User: What does the starting design look like, and how does it sit on its target, an ArsR/SmtB family metalloregulatory transcription factor?

Target: MQLAPTDVFKSLADDTRLRITLLIASADELCVCELTESLQTSQPKISRHLSLLRSTGLLLDRRQGQWVYYRLHPQLPVWVLNILQQTLAANQQWLADDLQRLQAMPRGPLNQPVCN

Starting nanobody: QVQLVESGGGLVQAGGSLRLSCAASGFLNPGSTMHWYRQAPGKEREWVAAITLLIGYTHYADSVKGRFTISRDNAKNTVYLQMNSLKPEDTAVYYCNVRNWEDEAGPDEYWGQGTQVTVSA

Structure prediction before any mutation:
């Protein structure tokens, strides 16, 4: 997979999209309800940002029943993964409240989110 | 093709410690997350902990927070689960797991064969 650096940085040059991307990078995958709860942001706003992140090639979605899950695209080049890693490592305080809300969400025995 | 092999299980008294290992062979996508699950006799499998392979971010089930620590040794392609302050309720077969994405077609899911942990009162 080849990603133009400008496209990557344009997609990440938004507070909500960067937070979404870093939250997903800290996890295996996240569903839309986890993102809305973590970021305290409406589902329509989250869904619009997810659409842009997917169309840029940063995220991949999968459907399971009525739920849509997002993960980092599995073919992301290492330079993109390294940017996300360094950003998350250096800016944990900036994301701390979002991570705490995510980690406080009720989960089933297989770590599945309890959404509704 | 990925193969996962767990080791380090055994019998331990309550309050004791064990360290489980999960050695991976084959190609793992650096964006993958390694998980530990456990299954007690007569119970459903439950998730225990996870670590993202590249970033090293860790997550824990509430039942093990503060007692278990997941870690990775990059040189050995191995994930560890340090289990402290063990309780009889921690008795289970422990499995490591990864969903490894080689392309967009979907992940291949790999499980180890498991390692038995028995905590006596």
């Amino acid at each position: 997979m080849q990603l133009a650096p400008t496209d990557v940085f344009k997609s990440l040059a938004d507070d909500t999209r960067l937070r979404i991307t870093l939250l997903i990078a800290s996890a295996d995958e996240l569903c839309v309800c986890e993102l809305t709860e973590s970021l305290q942001t409406s589902q329509p706003k989250i869904s619009r940002h997810l659409s842009l992140l997917r169309s840029t090639g940063l995220l991949l979605d999968r459907r399971q029943g009525q739920w849509v899950y997002y993960r980092l695209h599995p073919q992301l080049p290492v330079w993109v993964l390294n940017i996300l890693q360094q950003t998350l490592a250096a800016n944990q305080q900036w994301l701390a409240d979002d991570l705490q809300r995510l980690q406080a969400m009720p989960r089933g025995p297989l770590n599945q989110p309890v959404c509704n | 093709q990925v193969q996962l092999v767990e080791s380090g299980g055994g019998l331990v008294q309550a309050g004791g410690s064990l360290r489980l290992s999960c050695a991976a062979s084959g190609f793992l996508n650096p964006g993958s997350t390694m998980h530990w699950y456990r299954q007690a006799p007569g119970k459903e499998r439950e998730w225990v902990a996870a670590i993202t392979l590249l970033i090293g971010y860790t997550h824990y089930a509430d039942s093990v927070k503060g007692r278990f620590t997941i870690s990775r040794d990059n040189a050995k392609n191995t994930v560890y689960l340090q289990m402290n302050s063990l309780k009889p309720e921690d008795t289970a077969v422990y499995y490591c797991n990864v969903r490894n994405w080689e392309d967009e077609a979907g992940p291949d899911e790999y499980w180890g064969q498991g390692t038995q942990v028995t905590v006596s009162a």

Expert: The structures, like every gain, loss or tie, are computational estimates rather than measurements. Numbering runs sequentially along each chain, not by an antibody scheme.

The binder's CDR2 lies against the target's helices around Ala25, Ser26, Leu81, Gln85 and Leu88. CDR1 and CDR3 meet at target Asp28, and CDR3 also covers Leu60, Arg71 and Pro74. The framework holds the target loop from Pro109 to Asn111.

User: Binder Leu54 touches target Leu81 and Gln85, and Tyr57 touches Ser26, Leu88 and Leu99. Which way does affinity move with Leu54→Val plus Tyr57→Lys?

Expert: Sharply downward, by prediction, with no reliable pose. Valine may fall short of Leu81, or lysine's charge may sit badly among leucines.

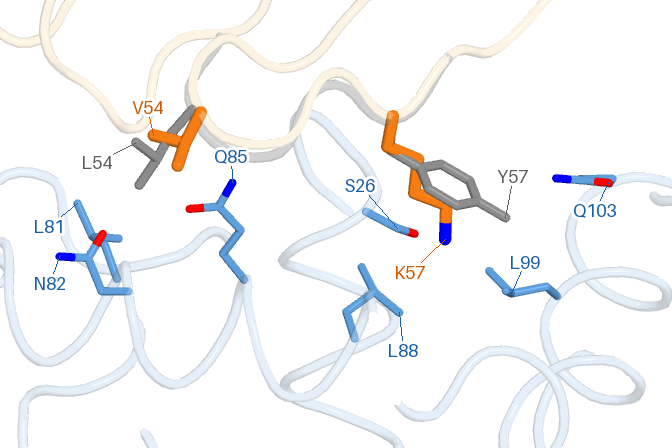
Leu54→Val and Tyr57→Lys overlaid on the earlier pose near target Leu81 and Leu88, with old side chains gray, new ones orange and target residues blue. The close-ups each come from a single predicted structure, whose polar contacts are dashed; the discussion ignores those that don't recur across predictions.

User: Ile55 rests on target Ala25 and Gln85. Is Ile55→Gln, with Tyr57→Leu beside those leucines, bad news?

Expert: Yes, predicted binding suffers badly, and the mutant has no dependable placement. A polar amide may not suit position 55, though either substitution could be responsible.

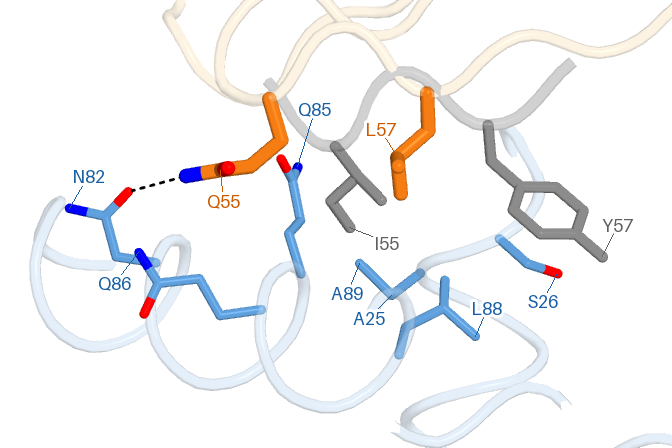
Ile55→Gln and Tyr57→Leu near target Ala25, Gln85 and Leu88.

User: Thr52 touches target Ala27, and Trp101 covers Leu60, Arg71 and Pro74. What is your best estimate for Thr52→Tyr with Trp101→Gln?

Expert: Binding weakens greatly, by this estimate, and no convincing complex emerges. Tyrosine may crowd Ala27, while glutamine gives up a broad aromatic face.

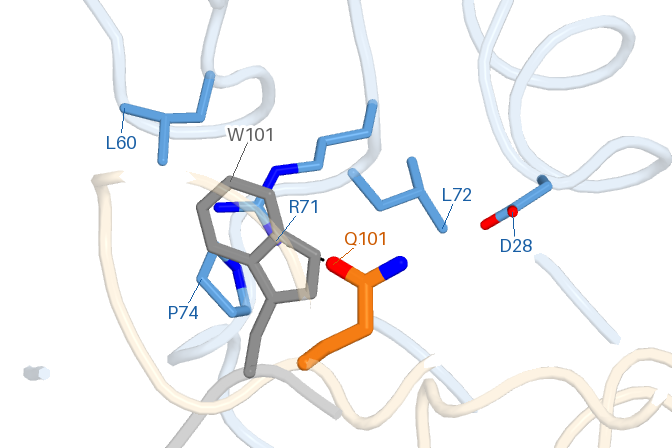
Trp101→Gln near target Leu60, Arg71 and Pro74.

User: Asn29 in CDR1 hydrogen-bonds to the backbone of target Pro74. Rate Asn29→Val.

Expert: Neutral, the prediction says. Valine leans on Pro74 instead, perhaps offsetting the lost bond. The starting sequence remains the working design.

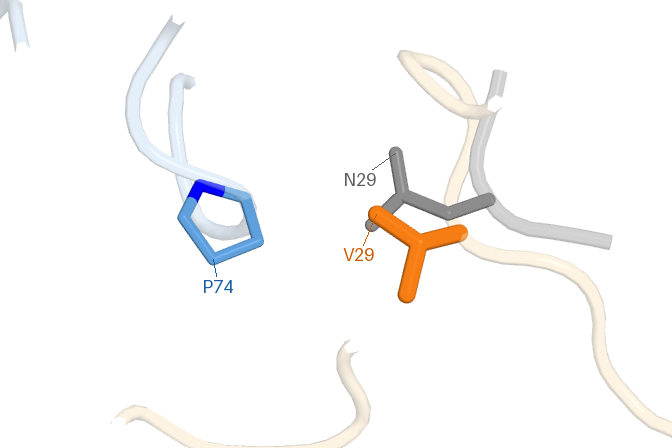
Asn29→Val beside target Pro74.

User: His59 in CDR2 bonds to the backbone of target Ser26. Where does His59→Tyr take affinity?

Expert: Nowhere; computed affinity stays about level. Tyrosine makes the same backbone bond, which may be enough, although binder His35 loses its bond to Asp28. Histidine stays.

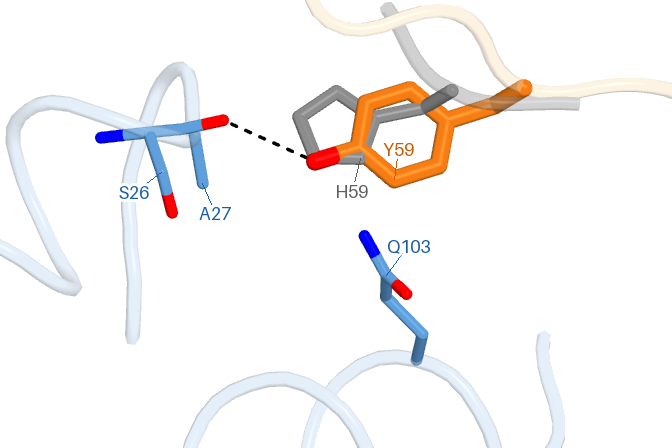
His59→Tyr near target Ser26 and Gln103.

User: Arg99 in CDR3 forms salt bridges with target Asp28 and Glu29, close to the positive Arg62. Is Arg99→Lys bad news?

Expert: No, good news: predicted binding rises, and Lys99 joins the working design. Both salt bridges disappear and the like charge remains nearby, so the contacts don't explain the gain.

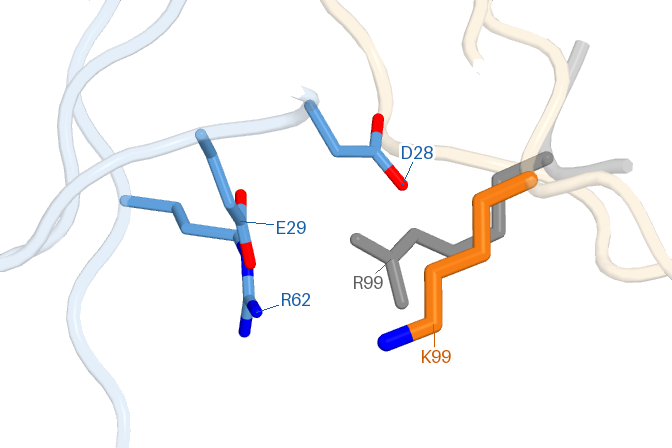
Arg99→Lys near target Asp28, Glu29 and Arg62.

User: Thr33 sits against target Asp28, and Ile55 against Ala25 and Gln85. Do Thr33→Ser and Ile55→Val together strengthen, weaken or preserve binding?

Expert: They strengthen it, by this estimate, and both carry forward. Ser33 hydrogen-bonds to Asp28 through backbone and side chain, while Val55 settles on Ser26 and Leu88. Binder Tyr57 gains a bond to Gln103, though His35 and His59 lose theirs. Smaller side chains may allow closer seating, but neither earns the credit alone.

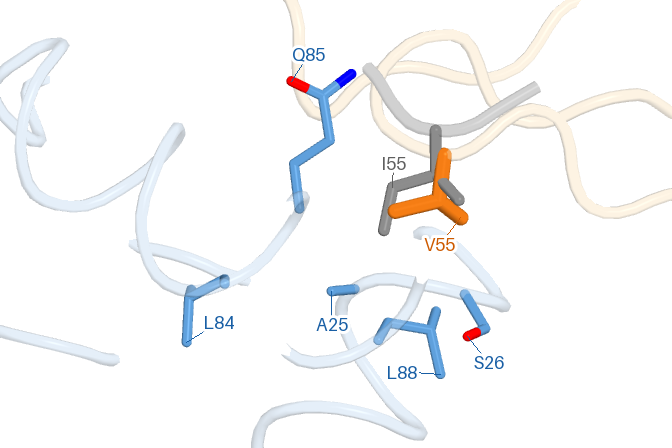
Ile55→Val near target Ala25, Ser26, Gln85 and Leu88.

User: Trp101 now lies across target Leu60, Arg62, Arg71 and Pro74. Rate Trp101→Arg.

Expert: Very harmful, by prediction, leaving no trustworthy pose. It probably costs the ring's packing while putting positive charge beside two target arginines.

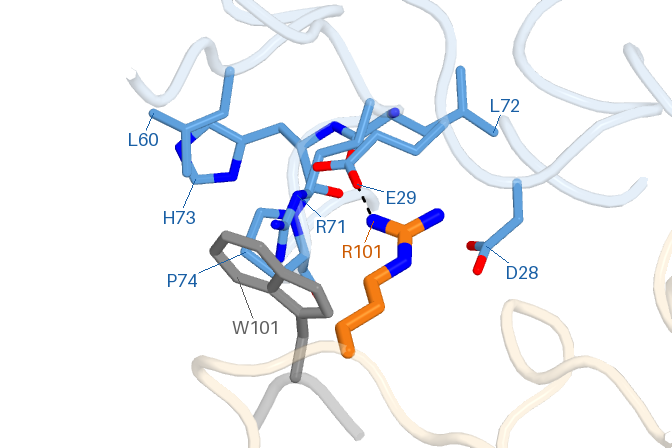
Trp101→Arg near target Leu60, Arg71 and Pro74.

User: Tyr57 touches target Ser26 and Leu99 and bonds to Gln103. Which way does Tyr57→Val move affinity?

Expert: Upward, in the prediction, so the working design takes Val57. It keeps Ser26 and Leu99 but lets go of Gln103. Binder Val55 reaches Ala25, and His59 regains its bond to Ser26, suggesting that a compact side chain helps its neighbours settle.

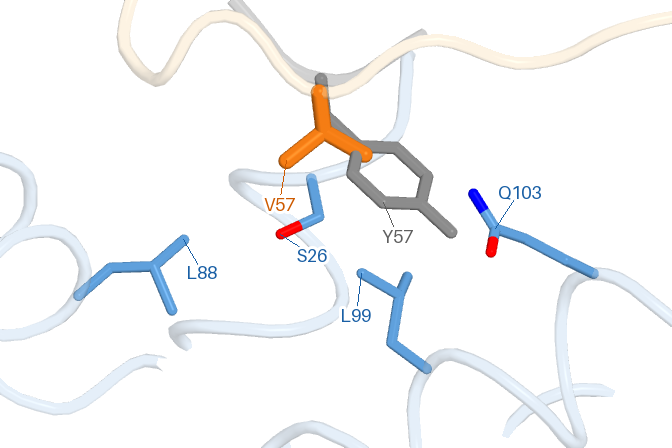
Tyr57→Val near target Ser26, Leu99 and Gln103.

User: Gly31 and Ser32 in CDR1 only graze target Asp28 and Arg71. Do Gly31→Asp and Ser32→Thr spell trouble?

Expert: Yes, computed binding suffers heavily. Asp31 forms a salt bridge with Arg71 and touches Leu72, while Thr32 just brushes Asp28. Those contacts don't explain the drop, though repulsion from target Asp28 might contribute.

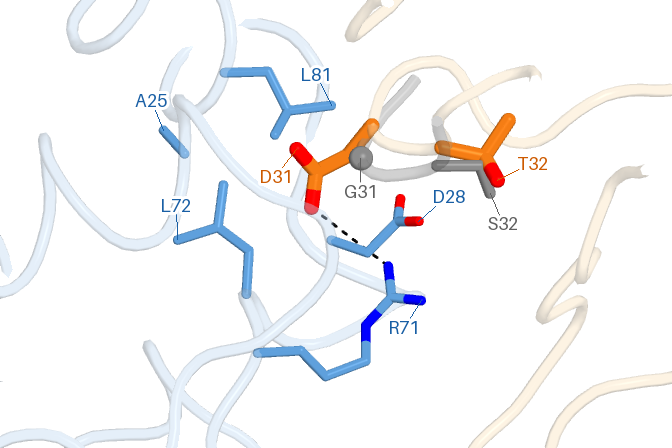
Gly31→Asp and Ser32→Thr near target Asp28, Arg71 and Leu72.

User: What is your estimate for Gly31→Leu alone, at that same lightly engaged spot?

Expert: It preserves binding, by this estimate. Leucine reaches target Leu72, Pro74 and Leu81, and binder Lys65 bonds to Gln103's backbone. However, Trp101 leaves Leu60 and Arg62, and His59 leaves Gln103, so gains and losses may cancel. Glycine stays.

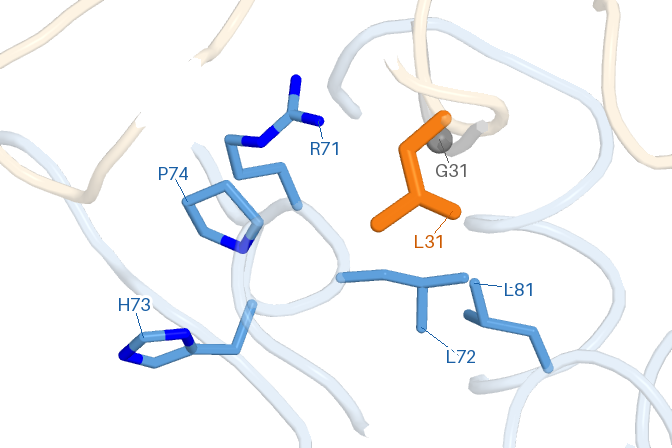
Gly31→Leu near target Leu72, Pro74 and Leu81.

User: Val57 touches target Ser26 and Leu99, and Thr58's backbone bonds to Gln103. Rate Val57→Arg with Thr58→Ser.

Expert: Harmful, according to the prediction. Arginine keeps valine's partners, but Ser58 loses the bond, binder Val55 slips off Ala25, and His59 leaves Gln103. The pair seems to loosen CDR2.

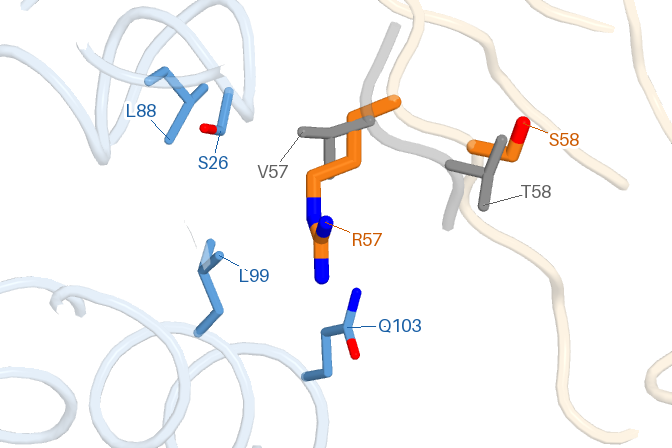
Val57→Arg and Thr58→Ser near target Ser26, Leu99 and Gln103.

User: Ser33 bonds twice to target Asp28, and Glu102 in CDR3 skims Gln75. Where do Ser33→Gly and Glu102→Ile send affinity?

Expert: Predicted affinity goes up, and the working design adopts both. Gly33 keeps only the backbone bond, Ile102 hardly meets Pro74 and Gln75, and binder His59 loses contact with Gln103. Serine's hydroxyl looks dispensable, but the contacts reveal neither the source of the gain nor which substitution supplies it.

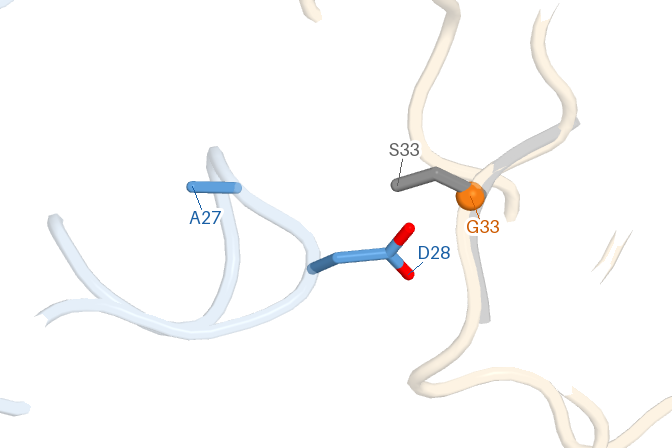
Ser33→Gly beside target Ala27 and Asp28.

User: Gly33 has that backbone bond, and Leu54 rests on target Leu81 and Gln85. Is Gly33→Pro with Leu54→Gly bad news?

Expert: Yes, modelled binding falls steeply, and the pose becomes uncertain. Proline has no backbone NH to offer Asp28, and glycine has no side chain to cover Leu81. Either could be the cause.

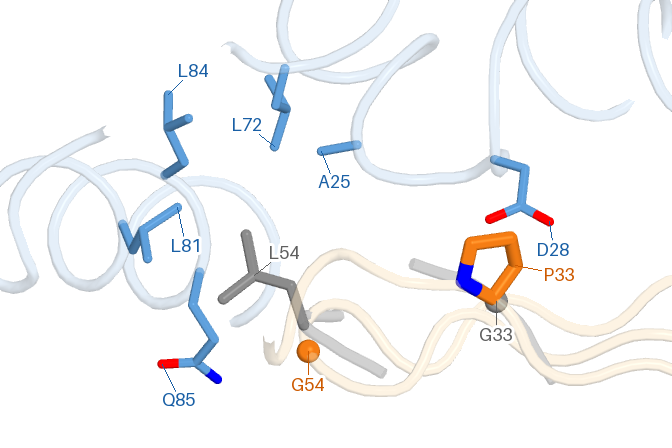
Gly33→Pro and Leu54→Gly overlaid on the earlier pose near target Asp28, Leu81 and Gln85.

User: Val55 touches target Ala25, Ser26, Gln85 and Leu88, and Val57 touches Ser26 and Leu99. How do you expect Val55→Ile with Val57→Tyr to fare?

Expert: They weaken binding greatly, by this estimate. The restored starting residues touch the same partners as the valines, so any difference probably lies in fit. That agrees with the earlier predicted gains on shrinking them.

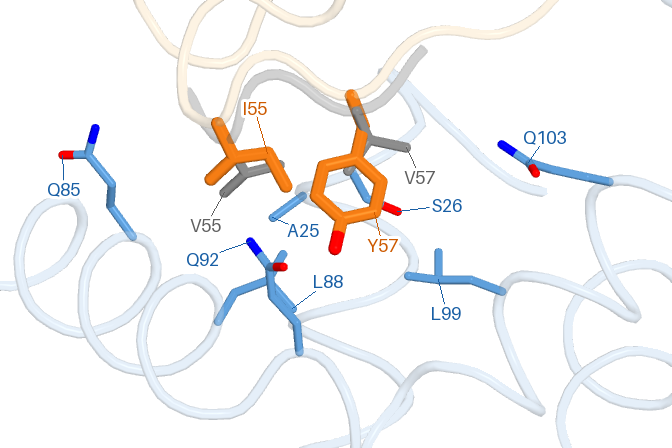
Val55→Ile and Val57→Tyr near target Ser26, Leu88 and Leu99.

User: Ile102 has only glancing contact with target Pro74 and Gln75. Rate Ile102→Leu.

Expert: Neutral, as computed. Leucine is equally peripheral, so branching probably matters little here. Isoleucine stays.

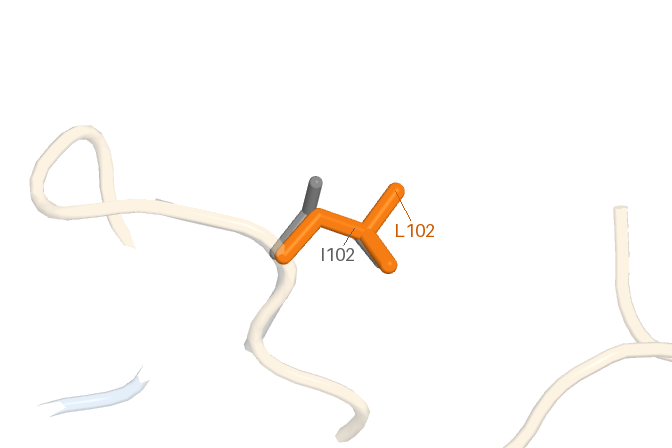
Ile102→Leu, with no target residue close enough to draw.

User: Leu54 still rests on target Leu81 and Gln85. Which direction does affinity take with Leu54→Trp?

Expert: Downward, the prediction says. Tryptophan adds contact with Val78 and a bond to Leu81's backbone, and binder His59 bonds to Gln103. Yet Val55 comes off Ser26, so the bulky ring may disturb the loop's seating.

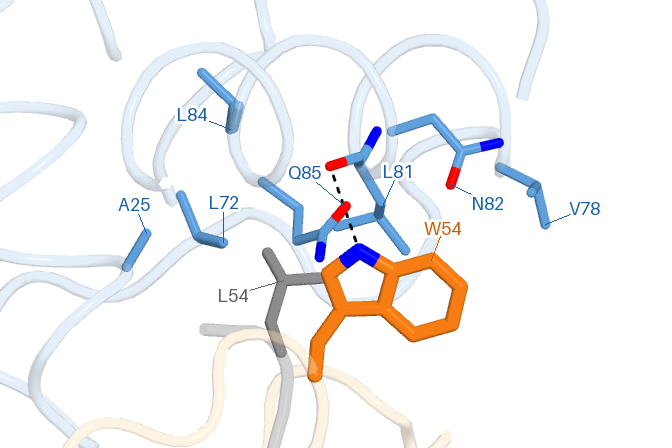
Leu54→Trp near target Val78, Leu81 and Gln85.

User: His35 in CDR1 is again bonded to target Asp28. Does His35→Trp hurt, paired with Leu54→Tyr against Leu81 and Gln85?

Expert: Yes, predicted binding suffers severely, with no credible pose. Both substitutions add bulk, so crowding at either site is plausible.

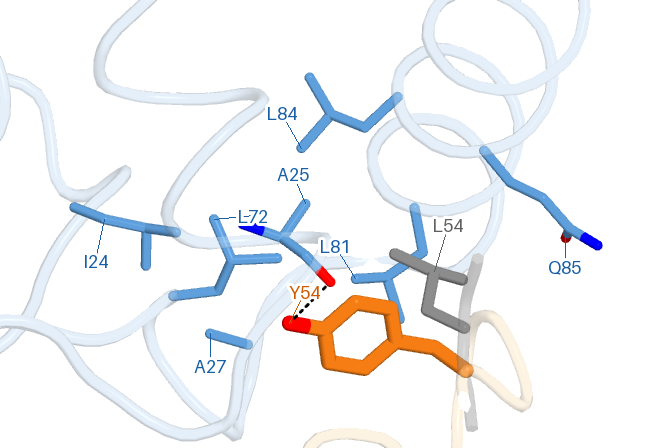
Leu54→Tyr near target Leu81, Leu84 and Gln85.

User: Thr52 touches target Ser26 and Ala27. What is your estimate for Thr52→Ser?

Expert: Binding is preserved, by this estimate. Serine stays on Ser26 and bonds to Ala25's backbone, perhaps making up for leaving Ala27, while binder His35 nestles against Asp28. Threonine stays.

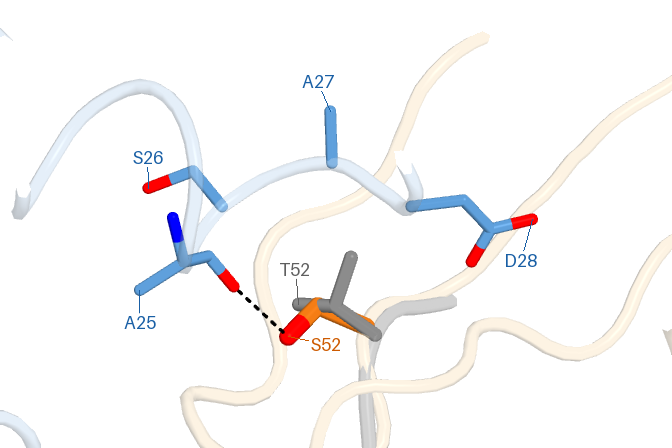
Thr52→Ser near target Ala25, Ser26 and Ala27.

User: Which design comes out best overall?

Expert: The working design, carrying Thr33→Gly, Ile55→Val, Tyr57→Val, Arg99→Lys and Glu102→Ile. It is predicted to bind far better than the start, with a confidently modelled interface.

Final nanobody: QVQLVESGGGLVQAGGSLRLSCAASGFLNPGSGMHWYRQAPGKEREWVAAITLLVGVTHYADSVKGRFTISRDNAKNTVYLQMNSLKPEDTAVYYCNVKNWIDEAGPDEYWGQGTQVTVSA

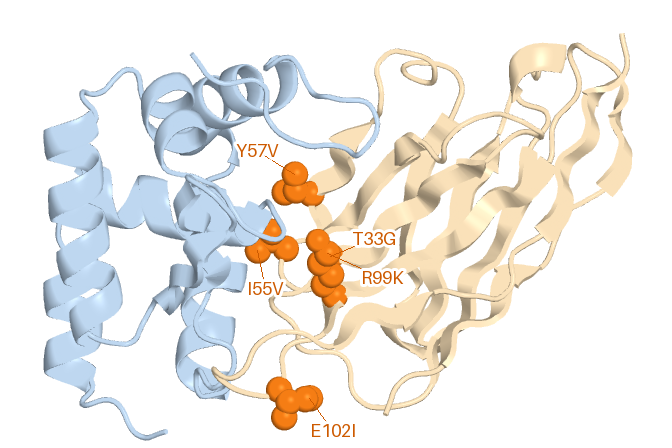
The final complex, with the target pale blue, the binder pale orange and side chains that differ from the start as orange spheres.

User: So what does this target want from a binder?

Expert: The predictions favor compact nonpolar side chains against its helices: leucine at binder position 54 on target Leu81 and Gln85, and valines at 55 and 57 around Ser26, Leu88 and Leu99. They favor a small residue at 33, whose backbone bonds to target Asp28 alongside His35, and lysine over arginine at 99. Trp101's broad ring appears important over target Leu60, Arg62, Arg71 and Pro74.

Binder Thr58 and His59 add hydrogen bonds, as does Glu104 to target His73. Framework Tyr37 and Trp47 hold target Leu110, though these two and Glu104 go untested. Positions 29, 31, 52, 59 and 102 each tolerate an alternative.

The predictions argue against arginine at 101, tryptophan at 54 and restoring bulk at 55 and 57. Proline at 33, aspartate at 31 and positive charge at 57 are suspect, but appear only in paired substitutions. On this target, a snug fit seems to matter more than extra salt bridges or hydrogen bonds.